Minibinder variants against a CHAD domain-containing protein from Bacteroidia

The binder covered a long, mostly helical surface of a CHAD domain-containing protein from Bacteroidia, rich in lysine and arginine, with a loop at one end and the target's N-terminal segment at the other. All structures and binding outcomes described here were computed, not measured.

Target sequence: MHFSKLSFDEYISRVAALIGNSLGDSNILTATSRFGYSEDRLREGEQHYKDVLAYSQMQEDAIQEKLRAHDERKKLYALVRKSYMKMLQIARIAFDKDAIISKALQLDGPRMTNLDAWMNQVALFGNRLLGEERWLKMLTQYGIGRKDIQGMMKELDQLRSVALLCEQSKKESKKQTAAKKQKLKVLQEWVSDYLKIAKIALDEKPELYQQLKM

Starting binder, 63 residues: NAAIDAVEFAIMLLPFAVEEAEDALYEHEVNFSELTPEDYREIRRELKRAIRTLQRILRILTS

Co-folded model of the target and the binder:
Amino acid sequence: MHFSKLSFDEYISRVAALIGNSLGDSNILTATSRFGYSEDRLREGEQHYKDVLAYSQMQEDAIQEKLRAHDERKKLYALVRKSYMKMLQIARIAFDKDAIISKALQLDGPRMTNLDAWMNQVALFGNRLLGEERWLKMLTQYGIGRKDIQGMMKELDQLRSVALLCEQSKKESKKQTAAKKQKLKVLQEWVSDYLKIAKIALDEKPELYQQLKM
Amino acid sequence: NAAIDAVEFAIMLLPFAVEEAEDALYEHEVNFSELTPEDYREIRRELKRAIRTLQRILRILTS
């Protein structure tokens, strides 16, 4: 059976009906029991079905947690960027003729375009200003104090934490997706094998086999 | 420069969209979404092309 012909929800619904009809009709159960599909073995198939449902929910939960972390990373990046670029523009004015300070604070040129490199660039700016009283004093003349830089650094710490959470939640989502895939493969193999046997067991009763057809 | 600023912002955000498309491609293998795996691969390719275009524009603006 090709997955492109049925949605996941349609496939799962048909499997539930297959198992329910097999267990709930004594004529079907009697026939398939003769060929190794007793109630116990049909209950094993039912457990595979339940496993797929459980792991599908776990995968969805992991995906949603990842998407929430991605949204928060985007929001925090925008927040830190707004704070940083405002102070950077003022620092470019305040230190325009000082090549040493401009190099130390990386005032010139484009900003880093990789998130990790960008966060390090912001951290360098904030940490050097917090460690150089003369430079910080110059910025207070333009309305930027120690508290403003410390606030930006706190926002940056939050961004770093959420960036790590994004990496962790991606690994968890990938793990849960792989687990669901494995459970689905087990179910699909069981269903395929059962339908082959059921066709044989019910060849003299085609109306009963039609109740099982997917 | 407002143009440089806008391009830098876009260059930072487009890789997040690529990451989401790559994740969706992997997740799609088990979920039978309405978009096909080929659709997700095409979206990923176009997003990466857009990133390369914006990187070239930034180099021009900052040369």
């Amino acid at each position: 059976m090709h997955f492109s012909k049925l949605s996941f929800d349609e496939y799962i619904s048909r499997v539930a009906a297959l198992i329910g009809n097999s267990l709930g009709d004594s004529n079907i159960l009697t026939a398939t029991s003769r060929f190794g599909y007793s109630e116990d073995r049909l209950r094993e198939g039912e457990q595979h079905y339940k496993d797929v449902l459980a792991y599908s929910q776990m995968q969805e939960d992991a995906i949603q947690e990842k998407l929430r972390a991605h949204d928060e990373r985007k929001k925090l990046y925008a927040l830190v960027r707004k704070s940083y670029m405002k102070m950077l523009q003022i620092a470019r004015i305040a230190f325009d003729k000082d090549a040493i300070i401009s190099k130390a604070l990386q005032l010139d040129g484009p900003r880093m375009t990789n998130l990790d490199a960008w966060m390090n660039q912001v951290a360098l700016f904030g940490n050097r200003l917090l460690g150089e009283e003369r430079w910080l004093k110059m910025l207070t003349q333009y309305g930027i104090g120690r508290k403003d830089i410390q606030g930006m650094m706190k926002e940056l710490d939050q961004l770093r934490s959420v960036a790590l959470l994004c990496e962790q939640s991606k690994k968890e989502s990938k793990k849960q997706t792989a687990a669901k895939k494995q459970k689905l493969k087990v179910l699909q193999e069981w269903v395929s094998d059962y339908l082959k046997i059921a066709k044989i067991a019910l060849d003299e009763k085609p109306e009963l086999y039609q109740q099982l057809k997917m | 420069n407002a143009a440089i600023d806008a391009v830098e912002f876009a260059i930072m955000l487009l890789p997040f969209a690529v990451e989401e498309a790559e994740d969706a491609l992997y997740e799609h293998e088990v979920n039978f979404s309405e978009l096909t795996p080929e659709d997700y691969r095409e979206i990923r390719r176009e997003l990466k092309r857009a990133i390369r275009t914006l990187q070239r524009i930034l180099r021009i603006l900052t040369s």

The binder's first helix made most of the contacts, its following loop reached the target's N-terminal segment, and its second helix touched target P110. Each step altered the parent sequence, meaning the best design up to that point.

In step 1, E8Y/E27L/F32I greatly reduced predicted binding. Binder E8 had hydrogen-bonded to the backbone of target R111, E27 had paired with target K66, and F32 had rested against target F3, F8 and L184. The variant could not be placed reliably, leaving the cause unresolved.

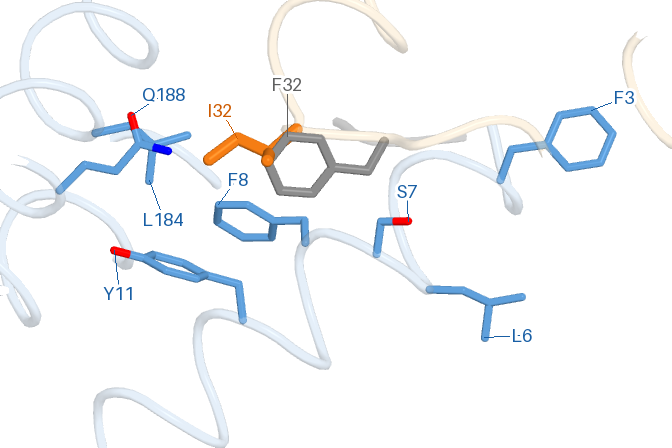
F32I near target F3, F8 and L184, with the old side chain gray, the new one orange and target residues blue. Throughout, dashed lines are the polar contacts of just the one model drawn; the text counts only contacts that most of the models share.

Step 2, E19I/E20D/E27K, was predicted to be very damaging. Binder E19 and E27 had formed salt bridges with target R73 and K66, while E20 only grazed target H70. No dependable complex emerged, but removing acids and adding a lysine probably suited this basic surface poorly.

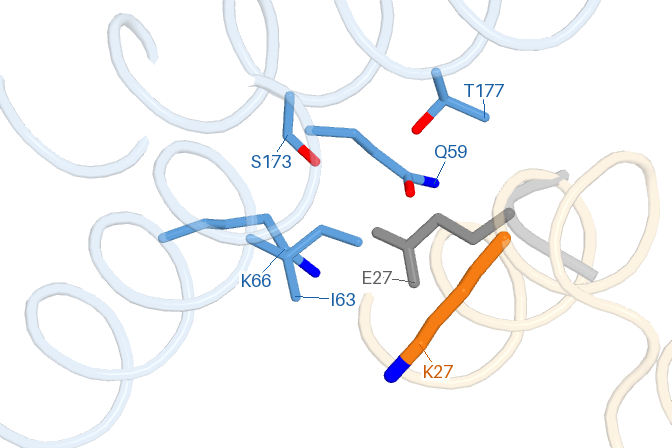
E27K with target I63, K66 and S173.

With A17D alone, in step 3, predicted binding was sharply reduced. Binder A17 had no consistent target contact and the variant's placement was uncertain, so contacts did not explain the result.

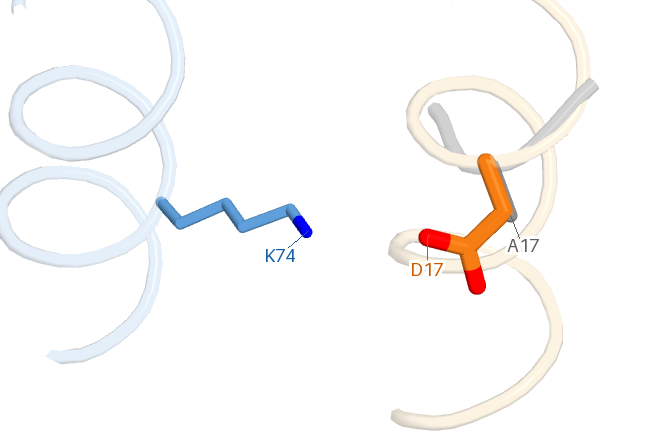
A17D beside target K74.

Y26D/E27D/T62S reduced predicted binding in step 4. Binder D26 traded the tyrosine's packing on target K174 and T177 for a salt bridge to K174. The shorter D27 still touched target I63 but lost its bonds to K66 and S173, while binder S62 stayed against target P110. Farther away, binder D5 lost its salt bridge to target R81.

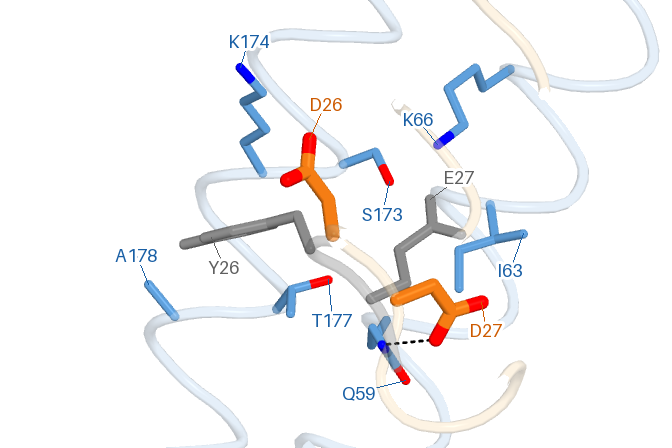
Y26D/E27D with target I63, K66, K174 and T177.

Step 5, E8W/Y26Q/T62F, was predicted to be damaging. It put large rings at two positions that had touched target P110 and removed the ring lying on target K174 and T177. Crowding at the target loop was possible, though the model was too uncertain to show it.

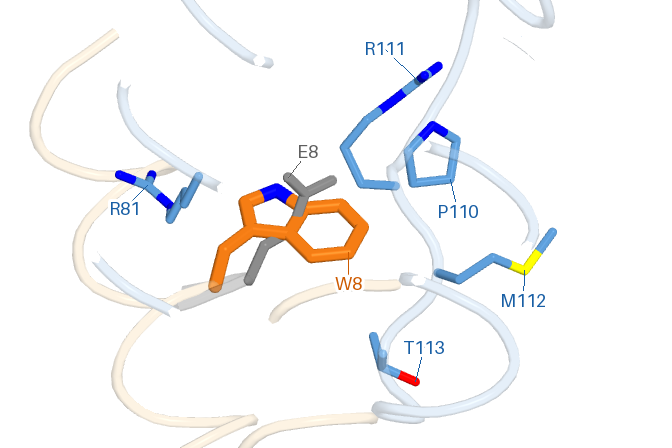
E8W near target R81, P110 and R111.

In step 6, E27D by itself reduced predicted binding. The aspartate kept its contacts with target I63 and K66 but hydrogen-bonded to target T177 instead of S173, and binder D5 again lost its salt bridge to target R81. The shorter acid may have shifted how the helix sat.

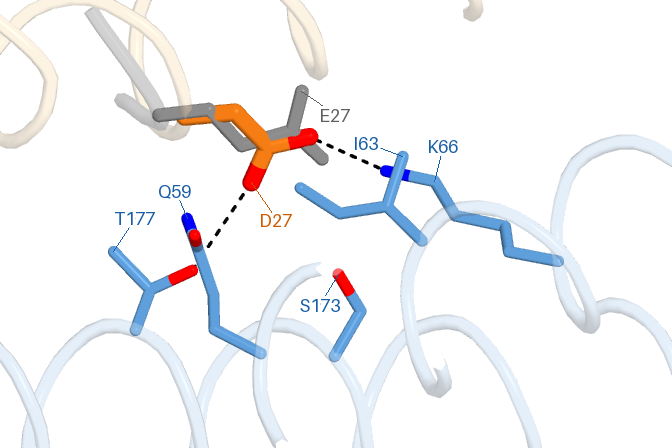
E27D among target I63, K66, S173 and T177.

Step 7, M12I/A17D/S33T, greatly improved predicted binding and became the parent sequence. Binder I12 kept the methionine's contacts with target Y77, T113, L115 and W118, though not N114. Neither of the other changed residues touched the target consistently, and the bonds from binder E19 to target R73 and binder E27 to target S173 were lost. A branched, less flexible side chain may have suited the hydrophobic patch, but M12I was never tested alone. The contrast with step 3 suggested that the effect of A17D depended on the surrounding sequence.

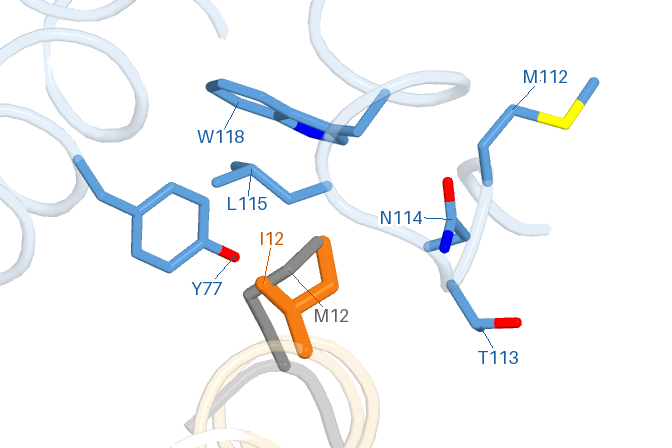
M12I with target Y77, T113, L115 and W118.

I11P/F16L, in step 8, was predicted to be severely damaging and gave no reliable placement. Binder I11 had leaned on target T113, and F16 on target R73 and L115. Proline lacks a backbone amide hydrogen and may have disrupted the helix, while leucine offered less surface than the ring.

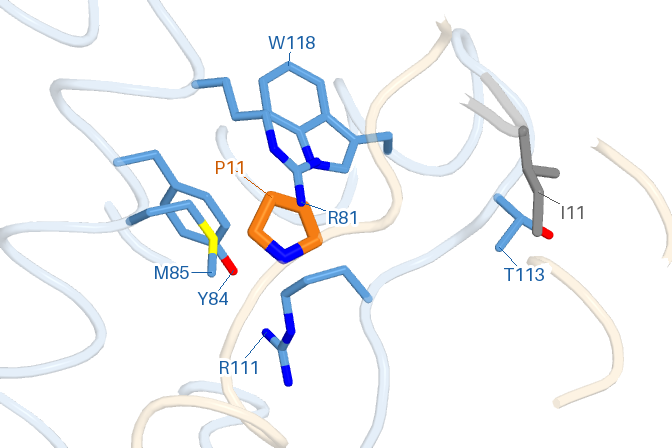
I11P laid onto the earlier design's pose, near target R111, T113 and W118.

In step 9, Y26D/E27D/T53P strongly reduced predicted binding. Binder D26 again exchanged ring packing for a salt bridge to target K174, while D27 kept target I63 and K66 and bonded to S173. Position 53 made no steady target contact before or after, but proline may have distorted the binder's second helix.

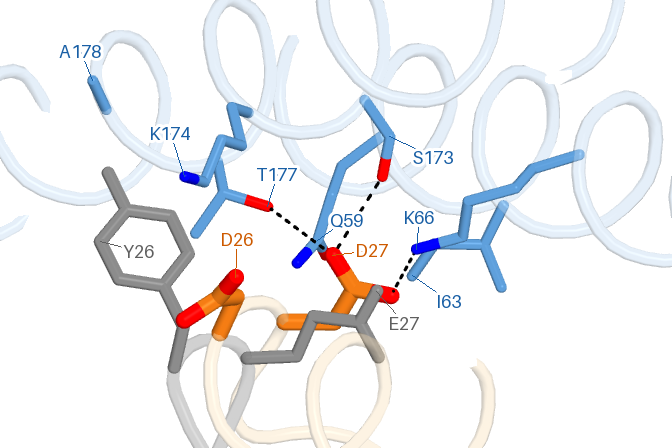
Y26D/E27D near target K66, S173 and K174.

Step 10 introduced E29L/N31M, and predicted binding was much reduced. In the binder loop, E29 had formed a salt bridge with target K181, and N31 had hydrogen-bonded to target Q59 and K180. Hydrophobic side chains presumably could not replace those bonds, although their own placement remained uncertain.

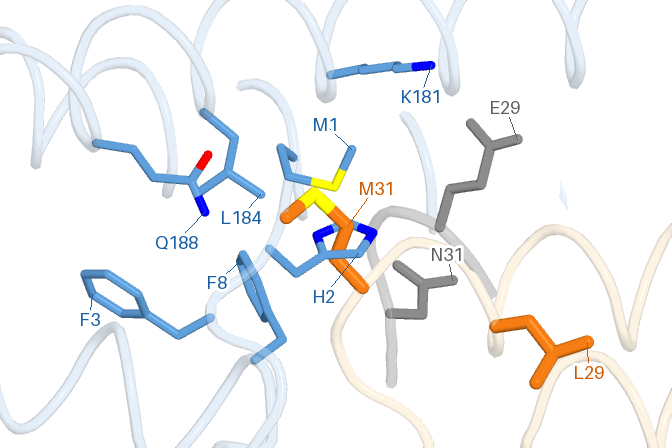
E29L/N31M overlaid on the earlier design's pose, with target H2, F3 and K181.

The single change T62W, in step 11, was predicted to be highly damaging. Binder T62 had touched target P110, as serine also did in step 4. Tryptophan may have been too bulky there, but no trustworthy complex was available to confirm this.

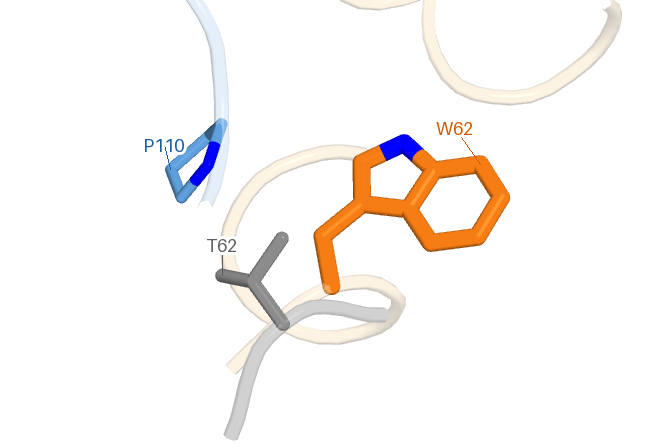
T62W placed on the earlier design's pose, beside target P110.

F32P was predicted to be advantageous in step 12 and was carried forward. In the parent sequence, binder F32 had touched target S7 and F8. Proline kept the F8 contact, binder E29 gained packing on target K181, and binder N31 lost its hydrogen bond to target K180. Proline may have held the binder loop in a favorable shape.

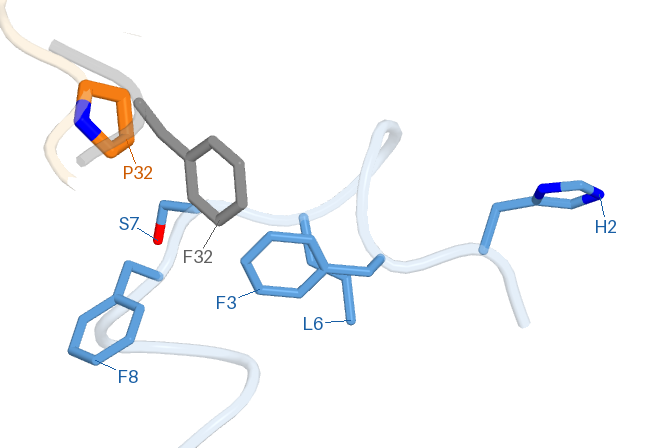
F32P with target F3, S7 and F8.

In step 13, D23E/R44I improved predicted binding, and both changes entered the parent sequence. Binder D23 had formed salt bridges with target K66 and K170. The longer E23 kept the first, lay against both lysines and hydrogen-bonded to target H70, which binder E20 ceased to do. Position 44 had no regular target contact either way. Extra reach was a plausible explanation, though a contribution from R44I could not be excluded.

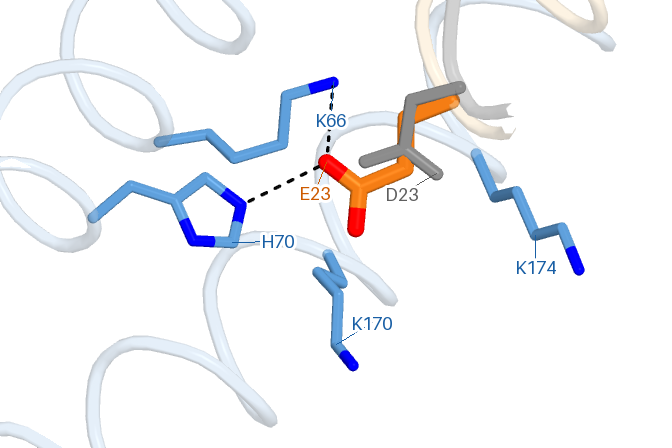
D23E among target K66, H70 and K170.

Step 14, D5E/F9K/E29P, left predicted binding about unchanged and was not kept. Binder E5 had a backbone hydrogen bond with target R81 in place of a salt bridge. K9 still touched target R81 but lost the ring's contacts with Y77 and A78, and binder P29 rested on target K181 without a charge pair. The contacts did not show why these losses cost so little.

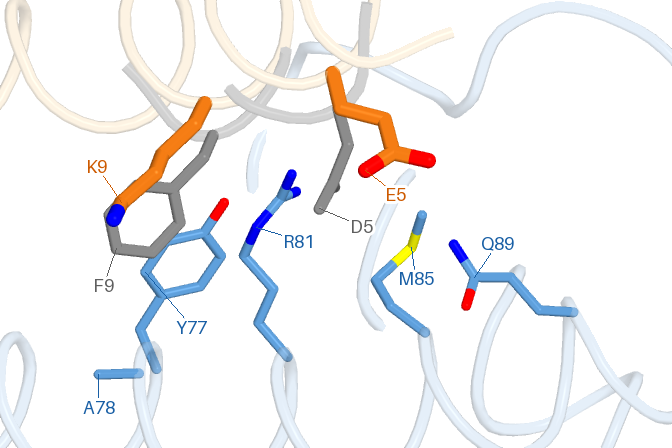
D5E/F9K near target Y77, A78, R81 and M85.

With I12P/E20Y/N31T, in step 15, predicted binding was reduced. Binder P12 kept target Y77 and T113 but lost N114, L115 and W118. Binder Y20 touched target L67, giving up H70 and a salt bridge to K74, while binder T31 gained a hydrogen bond to target Q59. Poorer coverage of the hydrophobic patch and the lost charge pair may both have mattered.

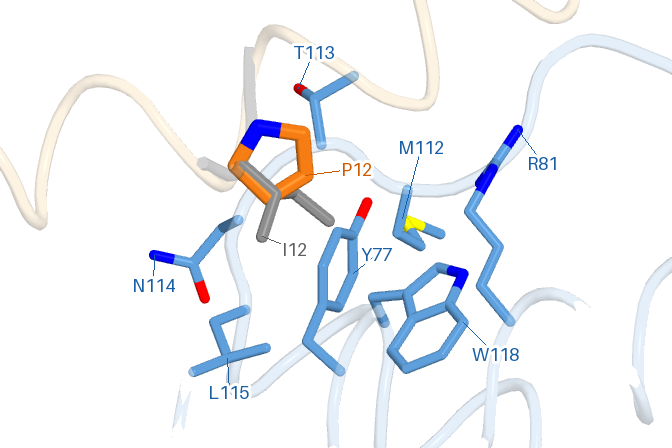
I12P with target Y77, T113, L115 and W118.

In step 16, I11Y greatly reduced predicted binding. Binder I11 had sat against target T113. The variant had no clear bound arrangement, so a poor fit of the larger ring remained an inference.

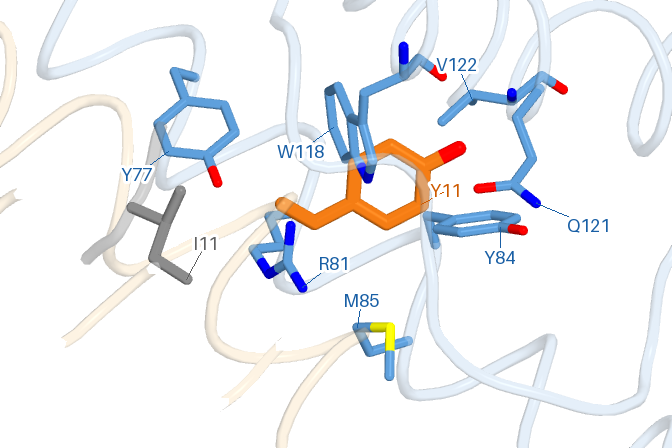
I11Y superimposed on the earlier design's pose, near target R81, Y84 and W118.

F9E/E23D/E27D, in step 17, was predicted to be tolerated, with no clear gain, and the parent sequence stayed. Binder E9 lost target Y77 and A78 but formed a salt bridge with R81, which binder E8 gave up. Binder D23 kept target K66 but lost H70 and K170, and binder D27 exchanged the glutamate's contacts for a hydrogen bond to target T177. The new acid at position 9 may have offset the shortening of the other two.

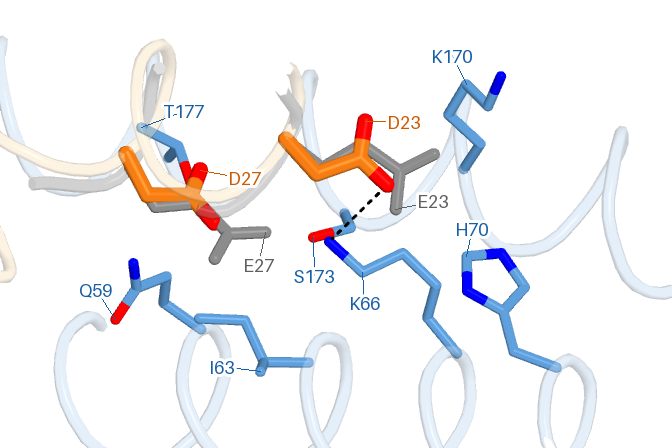
E23D/E27D with target K66, H70, S173 and T177.

Step 18, E8F/F9Q/V30Q, was predicted to be very damaging and yielded no dependable complex. Binder E8 had bonded to target R81 and the R111 backbone, F9 had covered target Y77, A78 and R81, and V30 had lain against target K180 and K181. Since other polar replacements at position 9 had been tolerated in combination, E8F and V30Q were the likelier causes.

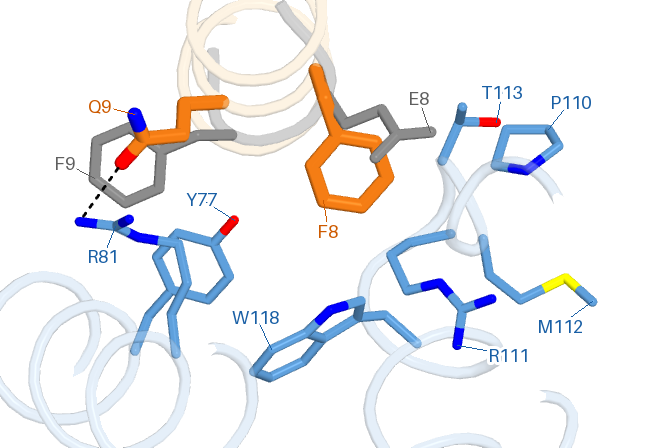
E8F/F9Q near target Y77, R81, P110 and R111.

The best design was that of step 13, carrying M12I/A17D/D23E/F32P/S33T/R44I. Its predicted binding was greatly improved over the start, and its interface was modelled with confidence.

Final sequence: NAAIDAVEFAIILLPFDVEEAEEALYEHEVNPTELTPEDYREIIRELKRAIRTLQRILRILTS

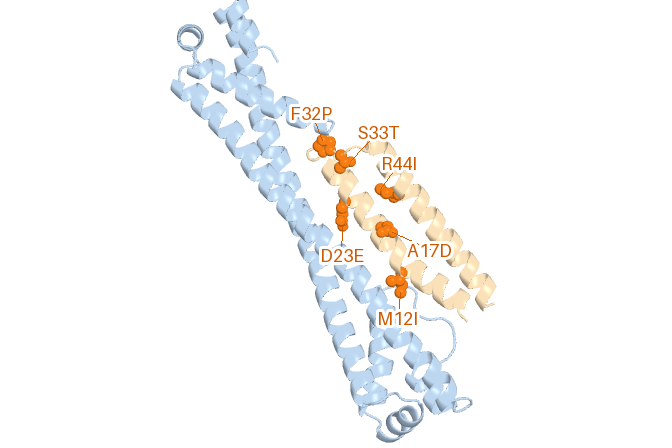
The whole final complex, with the target pale blue, the binder pale orange and side chains that differ from the start as orange spheres.

Overall, the predictions favored a binder helix with a hydrophobic cluster followed by a row of acids. Isoleucine at position 12 covered target Y77, L115 and W118, flanked by binder I11, L13 and F16. Binder D17, E19, E20, E23 and E27 met target K66, R73, K74 and K170, with glutamate generally preferred at 23 and 27, and binder Y26 lay on target K174 and T177. At one end, binder D5 and E8 paired with target R81. At the other, binder E29 and V30 met target K181, and proline was favored over phenylalanine at 32. Position 9 appeared permissive.

The predictions disfavored large rings at binder positions 11 and 62. On the weaker evidence of combined changes, they also argued against aromatics at 8, prolines within the helices, loss of the ring at 26, removal of the acids at 19 and 27, and hydrophobic replacement of both 29 and 31.